# An antibody Fv against a Microbacterium MarR family regulator

The antibody covers a surface of short helices and loops on its target, a DNA-binding MarR family transcriptional regulator from Microbacterium. Several acidic side chains lie across this surface, mixed with small polar residues and hydrophobic patches. All structures and binding outcomes here are computed predictions, and none has been tested by experiment.

Target sequence: MVTPVARDKELSKALFGSSHMHAVIVAISDIDSDDFSAPQIMELTGLAASSVHTLITRLLRAGLIAKSGGLPGERTILYRREETNALEALARLGVRVAT

Starting Fv: VH: QVQLQQSGADLVRPGASVKLSCTASGFSISYRAMHWVKQRPEQGLEWIGRIFPVLGEIKYAPKFQDKATLTADTSSNTAYLQLSSLTSEDTAVYYCGRGNSPESWGQGTTLTVSS VL: DIVMTQSQKLMSTSVGDRVSITCKASQIIDIYLAWYQQKPGQSPKPLIYLASRRHTGVPDRFTGSGSGTDFTLTINNVQSDDLADYFCLQYLQSPYTFGAGTKLELK

The predicted pose of the binder on its target:
């Protein structure tokens, strides 16, 4: 029997070429504020920094997110959603048991 | 409109268990982190834990590890907090919340544990 | 656990004043700090995220600042509607932890 987490990883691999991309997209959708950071995604997903940054780079390249300005005097890179409806739709892919 | 509707106030005896509910409308709890927070006047706000259904993730604050159980029923769009072996220290208002820090809060459920 | 300290438990102010509420983390939390407002009988209301960003609908007289371990919520031109408890929260890592709160009252 495939667990919900294992099913999600299989779906993510099939659709995005990475077993972790859907988790990153779900985490981005969970952060309601306009800006978000890689450490927030790491906290929500449990993924390593290298994995999160690789997947963020793909989302940047796809135009789904973009860098927003950093805070004055702060080194943390912030991102914003460029395609909020698309990201929400992608976050909902494959989930059928929520009614 | 995002709304979180919590179950009504409850009065329970020490030693019992209780299950508090938080029903969401305007979004699916499957894709959102759902938090529980305890509030007592002298203790302030205490984060109990978080459940993130699609990720299969549940985290608890250490002090609630043996007290609280978080579950979610995605078919009814309801998150649950179960509290076991109740004592007077469990008398509090309990909030559910959505989002990463969280950003949307339920109205709170008052739990009173009294002999 | 990361301890969040709000050194002022009670602050008295007048309408039109500027007040600053402080919050200190026991270790570096970068910018992962939120501020909440709570009135008696109500749920906490989010004010600030990522230390300095206002949530939608929050008046611009509320300003958050700081990073690392030292954070400040500044309320300019205090209104009677601003009388409430104010809490900070760190959300860099679980367990998420709140400050004990600062009560703002009119003198």

Numbering runs sequentially along each chain and follows no antibody scheme. Antibody residues are marked heavy or light, and all others belong to the target.

At the start, the heavy chain covers target Val26, Asp30 and Leu44, the light chain lies along Ser33 to Gln40, and both reach Glu43. Each mutant is made from, and compared with, the reference: the best design so far, initially the starting Fv.

## 1. Heavy S30H and F52G

This pair is predicted to weaken binding, so the starting Fv remains the reference. Heavy Phe52 in CDR-H2 rests against target Val26, Asp30 and Leu44, whereas glycine holds no lasting contact. Heavy His30 settles against Val95 and heavy Pro53 picks up Val26 and Asp30, but these gains probably cannot replace the aromatic ring.

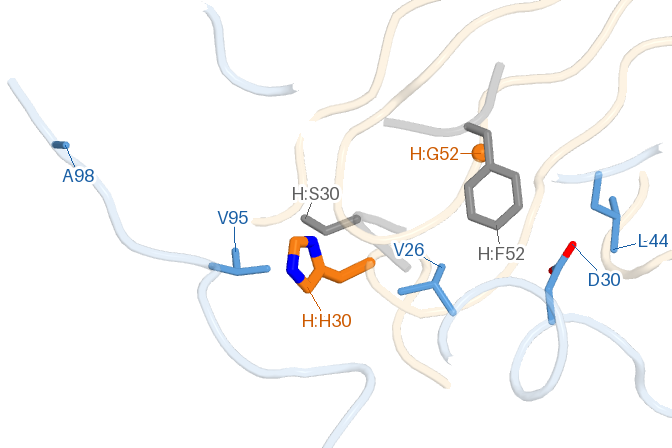
Heavy F52G and S30H with target Val26, Asp30, Leu44 and Val95, showing old side chains in gray, new ones in orange and target residues in blue. Only one of the repeated predictions is pictured each time, with dashes for its possible hydrogen bonds; the discussion ignores those that don't recur across predictions.

## 2. Heavy P53L and S101V

Predicted binding strengthens, and both substitutions enter the reference. Neither position has a steady target contact before or after, so the effect may come through the shapes of CDR-H2 and CDR-H3. Heavy Asn100 gains a backbone-to-backbone hydrogen bond with target Asp30. Heavy Tyr31 trades its contacts with Ala91 and the Arg92 backbone for hydrogen bonds to the Glu88 and Arg92 side chains.

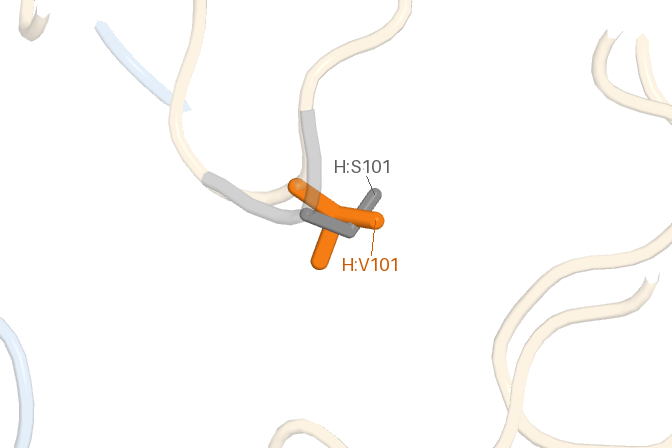
Heavy S101V, with no target residue near enough to draw.

## 3. Heavy L55A and light Y32F

Together these are predicted to weaken binding greatly, and both are dropped. In the reference, heavy Leu55 touches target Ala23, while light Tyr32 lies over Ser37, Pro39 and Gln40 and hydrogen-bonds to Ser37. The mutant cannot be placed on the target with confidence. Either the shorter hydrophobic side chain or the missing hydroxyl could be responsible.

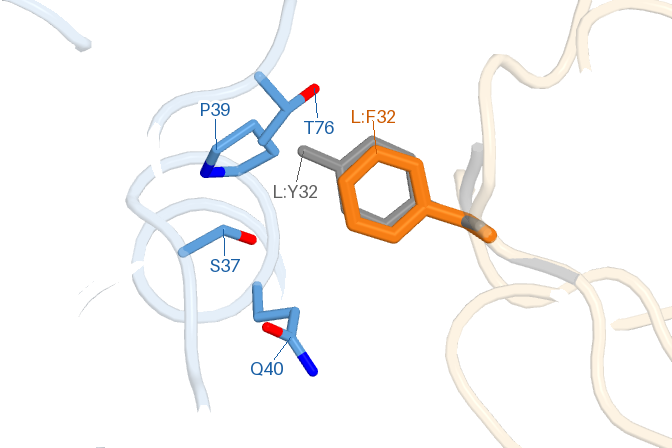
Light Y32F with target Ser37, Pro39, Gln40 and Thr76.

## 4. Heavy N100R

Arginine at this CDR-H3 position sharply weakens predicted binding and is not kept. Heavy Asn100 bonds to target Asp30 through its backbone, sits against Ile31 and Leu44, and hydrogen-bonds to Gln40. Arginine still touches Gln40 but gives up the rest, reaching instead to Ser33 and the Asp35 backbone. It seems too long for the site, however well its charge suits an acidic surface.

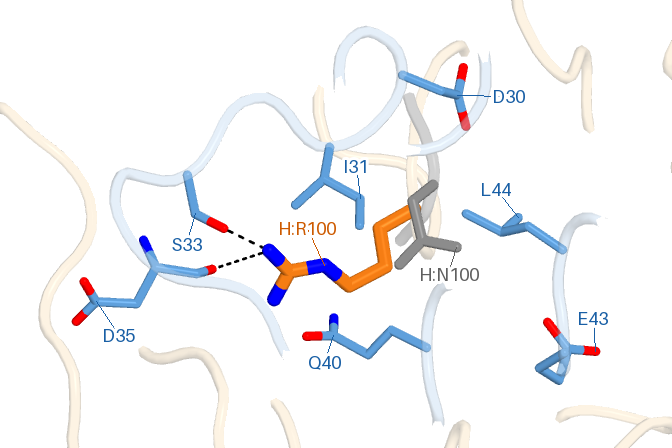
Heavy N100R with target Asp30, Ile31, Ser33, Asp35, Gln40 and Leu44.

## 5. Heavy N100H

Histidine is predicted to strengthen binding, and this mutant becomes the reference. It preserves asparagine's backbone bonds to target Asp30, its contacts with Ile31 and Leu44 and its hydrogen bond to Gln40, and adds a hydrogen bond to Glu43. The compact ring, with a polar nitrogen on each side, appears to link Gln40 and Glu43 without displacing the loop. The gain comes even though heavy Tyr31 loses its bonds to Glu88 and Arg92.

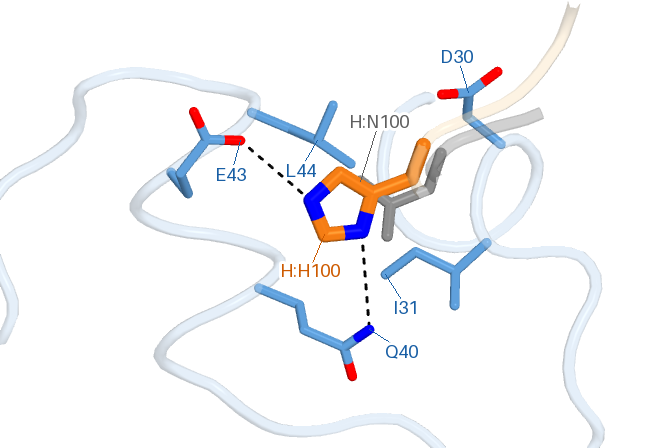
Heavy N100H with target Asp30, Ile31, Gln40, Glu43 and Leu44.

## 6. Heavy Y31F and H100N

Binding is predicted to weaken, leaving the reference unchanged. In CDR-H1, heavy Phe31 lies against target Ala91, Arg92 and Val95 but lacks the tyrosine's hydrogen bond to the Val95 backbone. Heavy Asn100 retains the Asp30 backbone bonds and here bonds to neither Gln40 nor Glu43. Undoing the histidine could explain the result by itself.

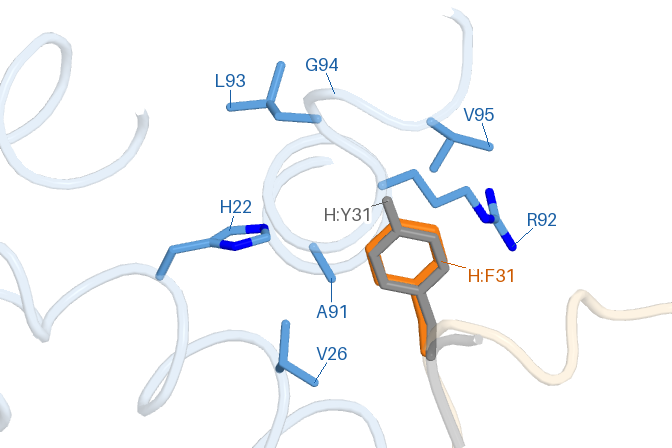
Heavy Y31F with target Ala91, Arg92 and Val95.

## 7. Light I31T and L50Q

The prediction is for much weaker binding, and neither substitution stays. Light Leu50 in CDR-L2 rests on target Asp35 and Leu78, while glutamine only grazes Ser37, Gln40 and Leu71. In CDR-L1, light Thr31 touches Leu71 and Glu74 where isoleucine touched Thr76, and light Asp30 loses its hydrogen bond to Thr76. This edge of the site may prefer hydrophobic side chains to polar ones.

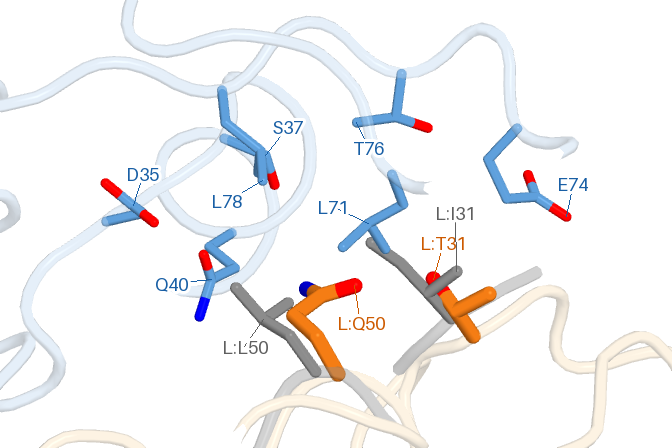
Light L50Q and I31T with target Asp35, Leu71, Glu74, Thr76 and Leu78.

## 8. Heavy V54T and H100N

These substitutions are predicted to weaken binding and are discarded. Heavy Thr54, similar in shape to valine, keeps the contact with target Val26. Heavy Asn100 bonds to Gln40 but not to Glu43. As in mutant 6, the missing histidine is a likely cause, which leaves the effect of threonine unresolved.

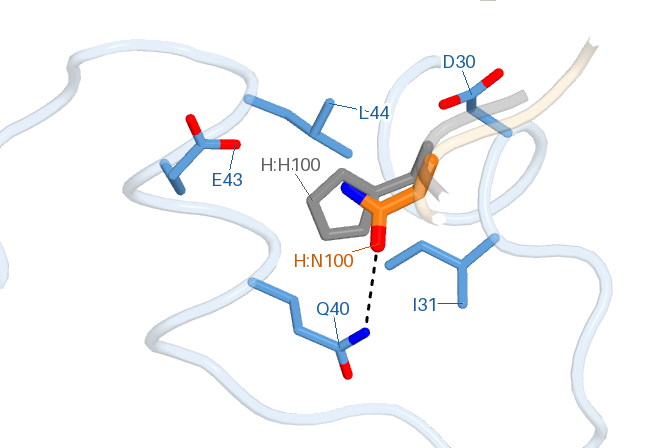
Heavy H100N with target Asp30, Ile31, Gln40, Glu43 and Leu44.

## 9. Heavy L53N and light Y91I

Modelled binding is weaker, so the reference stands. Heavy position 53 has no steady target contact with either residue, and light position 91 in CDR-L3 only brushes target Gln40 and Glu43 with either. Elsewhere, heavy His100 loses its bond to Glu43 and light Leu50 leaves Asp35. One or both of the replaced residues may support the loops that make these contacts.

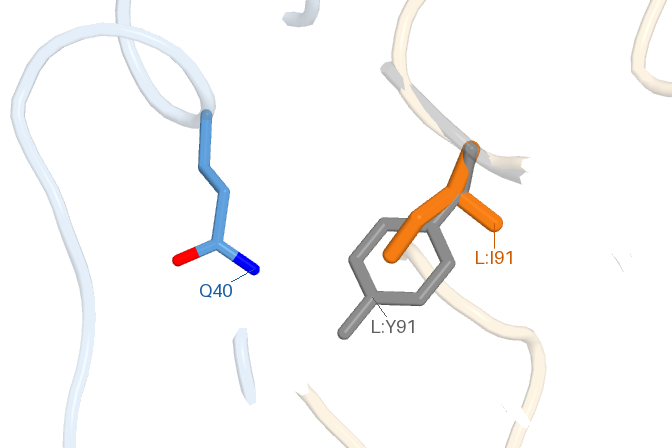
Light Y91I with target Gln40.

## 10. Heavy R98N and light R53K

Predicted binding is essentially unchanged, and the pair is not adopted. Light Lys53 maintains the arginine's salt bridge to target Asp35. Heavy Asn98 gives up the salt bridge to Asp32, and heavy Arg32 stops resting against Asp30. The bridge from heavy Arg98 looks dispensable, perhaps because heavy Arg32 also pairs with Asp32.

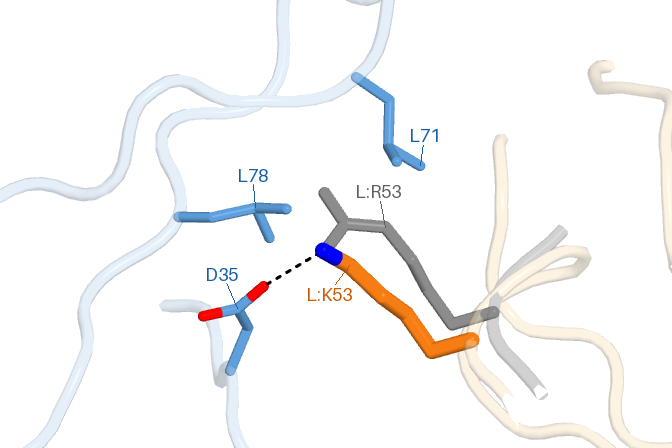
Light R53K with target Asp35, Leu71 and Leu78.

## 11. Heavy Y31N and L55G

Shrinking both side chains is predicted to weaken binding severely, and the mutant is set aside. Heavy Asn31 leaves target Val95 for Val26 and the Ala91 backbone. Heavy Gly55 loses the leucine's contacts with Ala23 and Thr45 and merely skims Val5. Despite some new contacts nearby, heavy Arg32 loses its bridge to Asp32 and heavy His100 its bond to Glu43, suggesting that the fit shifts more widely.

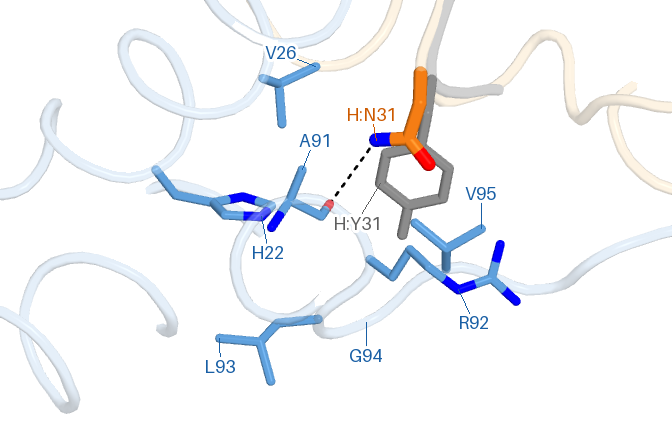
Heavy Y31N with target Val26, Ala91, Arg92 and Val95.

## 12. Heavy Y31F and R32K

This combination weakens predicted binding and is not carried forward. Heavy Phe31 again touches target Ala91, Arg92 and Val95 without the hydrogen bond to Val95. Heavy Arg32 forms salt bridges with both Asp30 and Asp32, whereas lysine bridges only Asp32 and moves its hydrogen bond from the Asp30 backbone to that of Ser29. This mutant alone cannot show which loss matters.

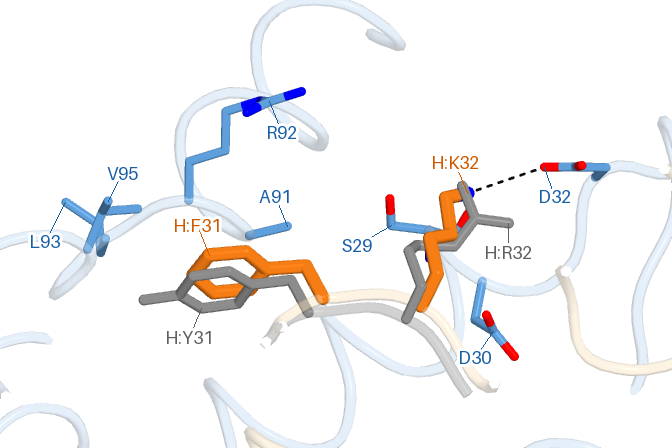
Heavy Y31F and R32K with target Ser29, Asp30, Asp32, Arg92 and Val95.

## 13. Heavy E103Y and light L50Y

The two tyrosines are predicted to weaken binding substantially, and the reference holds. Heavy Tyr103 still touches target Asp32 and removes a like-charge pairing with it. Light Tyr50 keeps the leucine's contacts, adds Phe36, and hydrogen-bonds to Gln40 and the backbones of Asp35 and Ser37. These apparent gains do not explain the result. Heavy His100 does lose its bond to Glu43, possibly because the larger ring intrudes near Gln40.

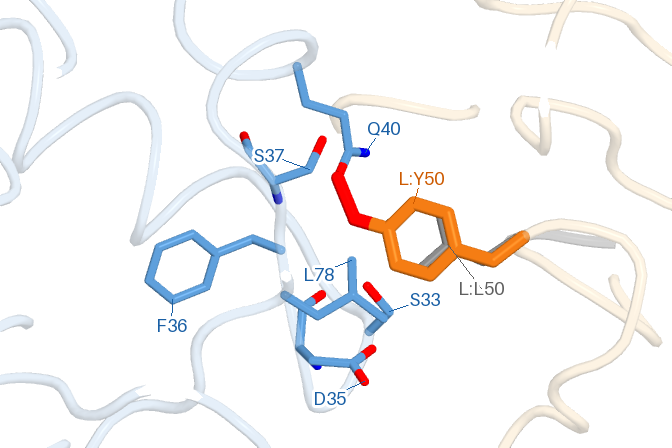
Light L50Y with target Asp35, Phe36, Ser37, Gln40 and Leu78.

## 14. Heavy G99A and light S94D

A large weakening of binding is predicted, so both are dropped. Light Asp94 places a negative charge beside target Glu43, which serine only brushed. Glu43 loses its salt bridge with heavy Lys59 and its contacts with light Tyr96, consistent with repulsion. Heavy Ala99, like glycine, scarcely meets Asp30 and Asp32, though its methyl group could strain CDR-H3.

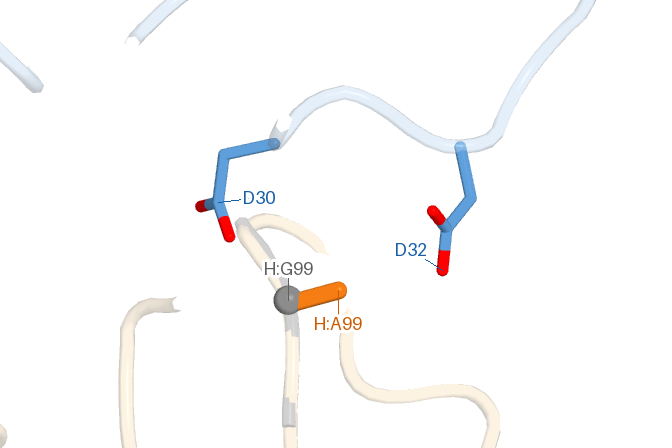
Heavy G99A with target Asp30 and Asp32.

## 15. Heavy L53G

On its own, this substitution is predicted to weaken binding greatly, and leucine stays. Heavy Leu53 has no steady target contact and glycine only grazes target Val5, yet heavy His100 loses its bond to Glu43. A plausible reading, consistent with mutants 2 and 9, is that a bulky hydrophobic side chain steadies CDR-H2 and its neighbours, while glycine leaves them too flexible.

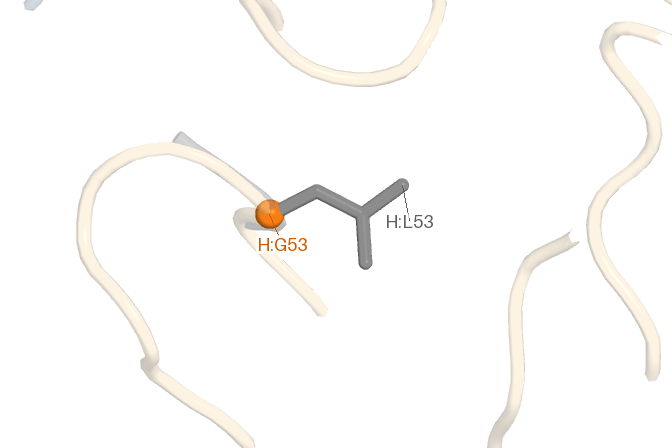
Heavy L53G, with no target residue close enough to draw.

## 16. Heavy S30Y and A33S

These CDR-H1 substitutions are predicted to strengthen binding, and both join the reference. Heavy Ser33 keeps alanine's backbone hydrogen bond to target Asp30 and adds one from its hydroxyl. Heavy Tyr30 lightly touches Pro4, Val5 and Asp8, where serine had no steady contact, and heavy Leu55 regains Val26. The new bond to Asp30 is the most direct explanation, although neither substitution is tried alone.

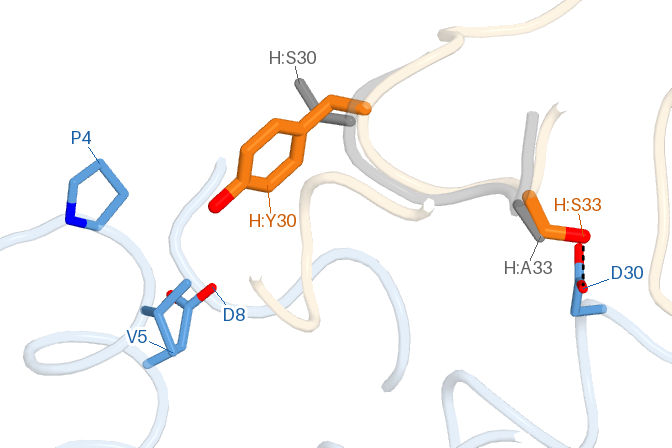
Heavy A33S and S30Y with target Pro4, Val5, Asp8 and Asp30.

## 17. Heavy S33D and F52T

Predicted binding becomes far weaker, and the reference is retained. No reliable bound arrangement emerges, so the explanation rests on the old contacts. Aspartate puts a negative charge where heavy Ser33 donates a hydrogen bond to target Asp30. Threonine removes the heavy Phe52 ring that covers Val26, Asp30 and Leu44. Either could disrupt the centre of the interface.

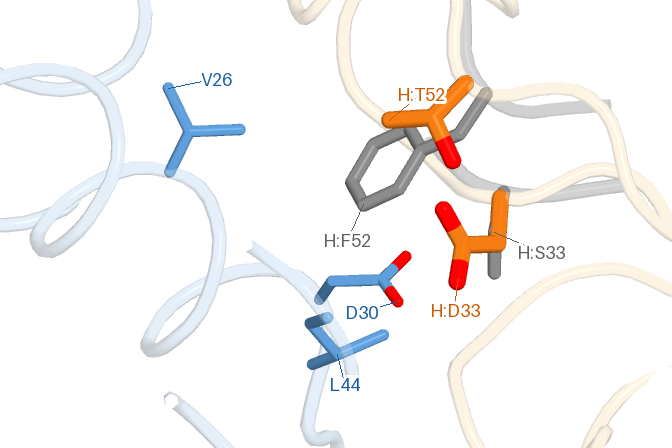
Heavy S33D and F52T with target Val26, Asp30 and Leu44.

## 18. Heavy R32K and light S94A

Binding is predicted to stay about the same, and the reference is kept. Heavy Lys32 bridges target Asp32 and bonds to the Ser29 backbone, giving up arginine's contacts with Asp30, while heavy His100 packs more closely against Asp30. Light Ala94, like serine, only brushes Glu43. Tolerance of lysine here hints that heavy Y31F is the costlier change in mutant 12, though the backgrounds differ.

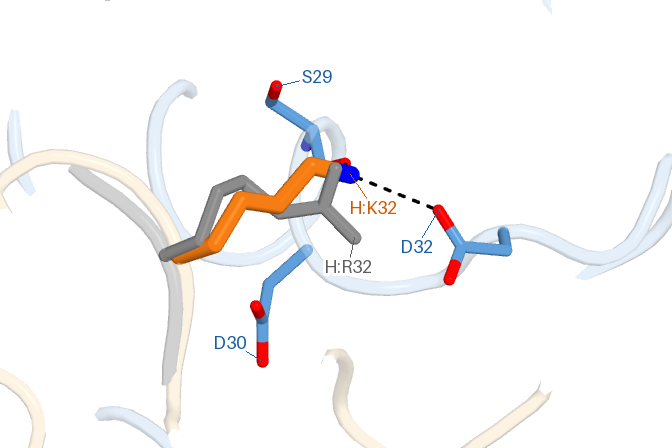
Heavy R32K with target Ser29, Asp30 and Asp32.

## The best design and what the target wants

The best design is mutant 16, which is predicted to bind much more strongly than the starting Fv and has a confidently modelled interface. It carries heavy S30Y, A33S, P53L, N100H and S101V, with the light chain unchanged.

Final Fv: VH: QVQLQQSGADLVRPGASVKLSCTASGFSIYYRSMHWVKQRPEQGLEWIGRIFLVLGEIKYAPKFQDKATLTADTSSNTAYLQLSSLTSEDTAVYYCGRGHVPESWGQGTTLTVSS VL: DIVMTQSQKLMSTSVGDRVSITCKASQIIDIYLAWYQQKPGQSPKPLIYLASRRHTGVPDRFTGSGSGTDFTLTINNVQSDDLADYFCLQYLQSPYTFGAGTKLELK

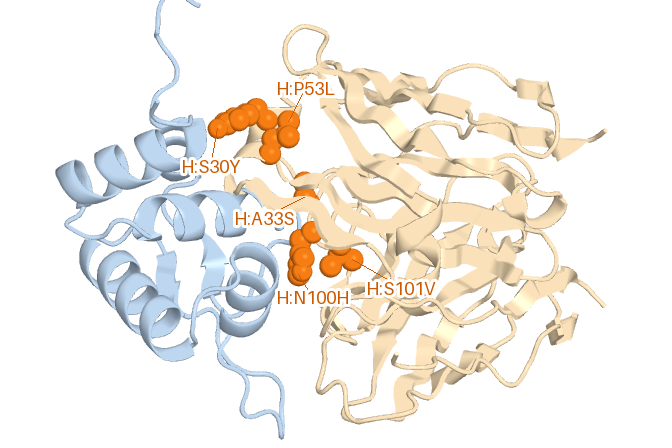
The whole final complex, with the target in pale blue, the antibody in pale orange and side chains that differ from the start as orange spheres.

The predictions favor compact hydrogen-bonding residues at the centre. Histidine suits heavy position 100, where its backbone holds target Asp30 and its ring links Gln40 and Glu43; asparagine does less well and arginine much worse. Heavy Ser33, introduced alongside heavy Tyr30, gives Asp30 another donor.

Around this centre, the favored designs meet the target's acids with basic residues: heavy Arg50 and Lys59 at Glu43, heavy Arg32 at Asp30 and Asp32, and light Arg53 at Asp35. Lysine appears acceptable at heavy 32 and light 53, and heavy Arg98 seems replaceable.

The predictions also favor keeping heavy Phe52 and Leu55 over the Val26 patch, heavy Tyr31 by Val95, light Tyr32 over Ser37 to Gln40, and light Leu50 by Leu78, although this evidence comes from paired substitutions. Heavy Leu53 matters even without a steady target contact.

The changes to avoid, as modelled, are new acidic residues facing Asp30 or Glu43, small replacements for the large CDR-H2 side chains, and bulkier residues that gain contacts of their own while disturbing those of heavy position 100.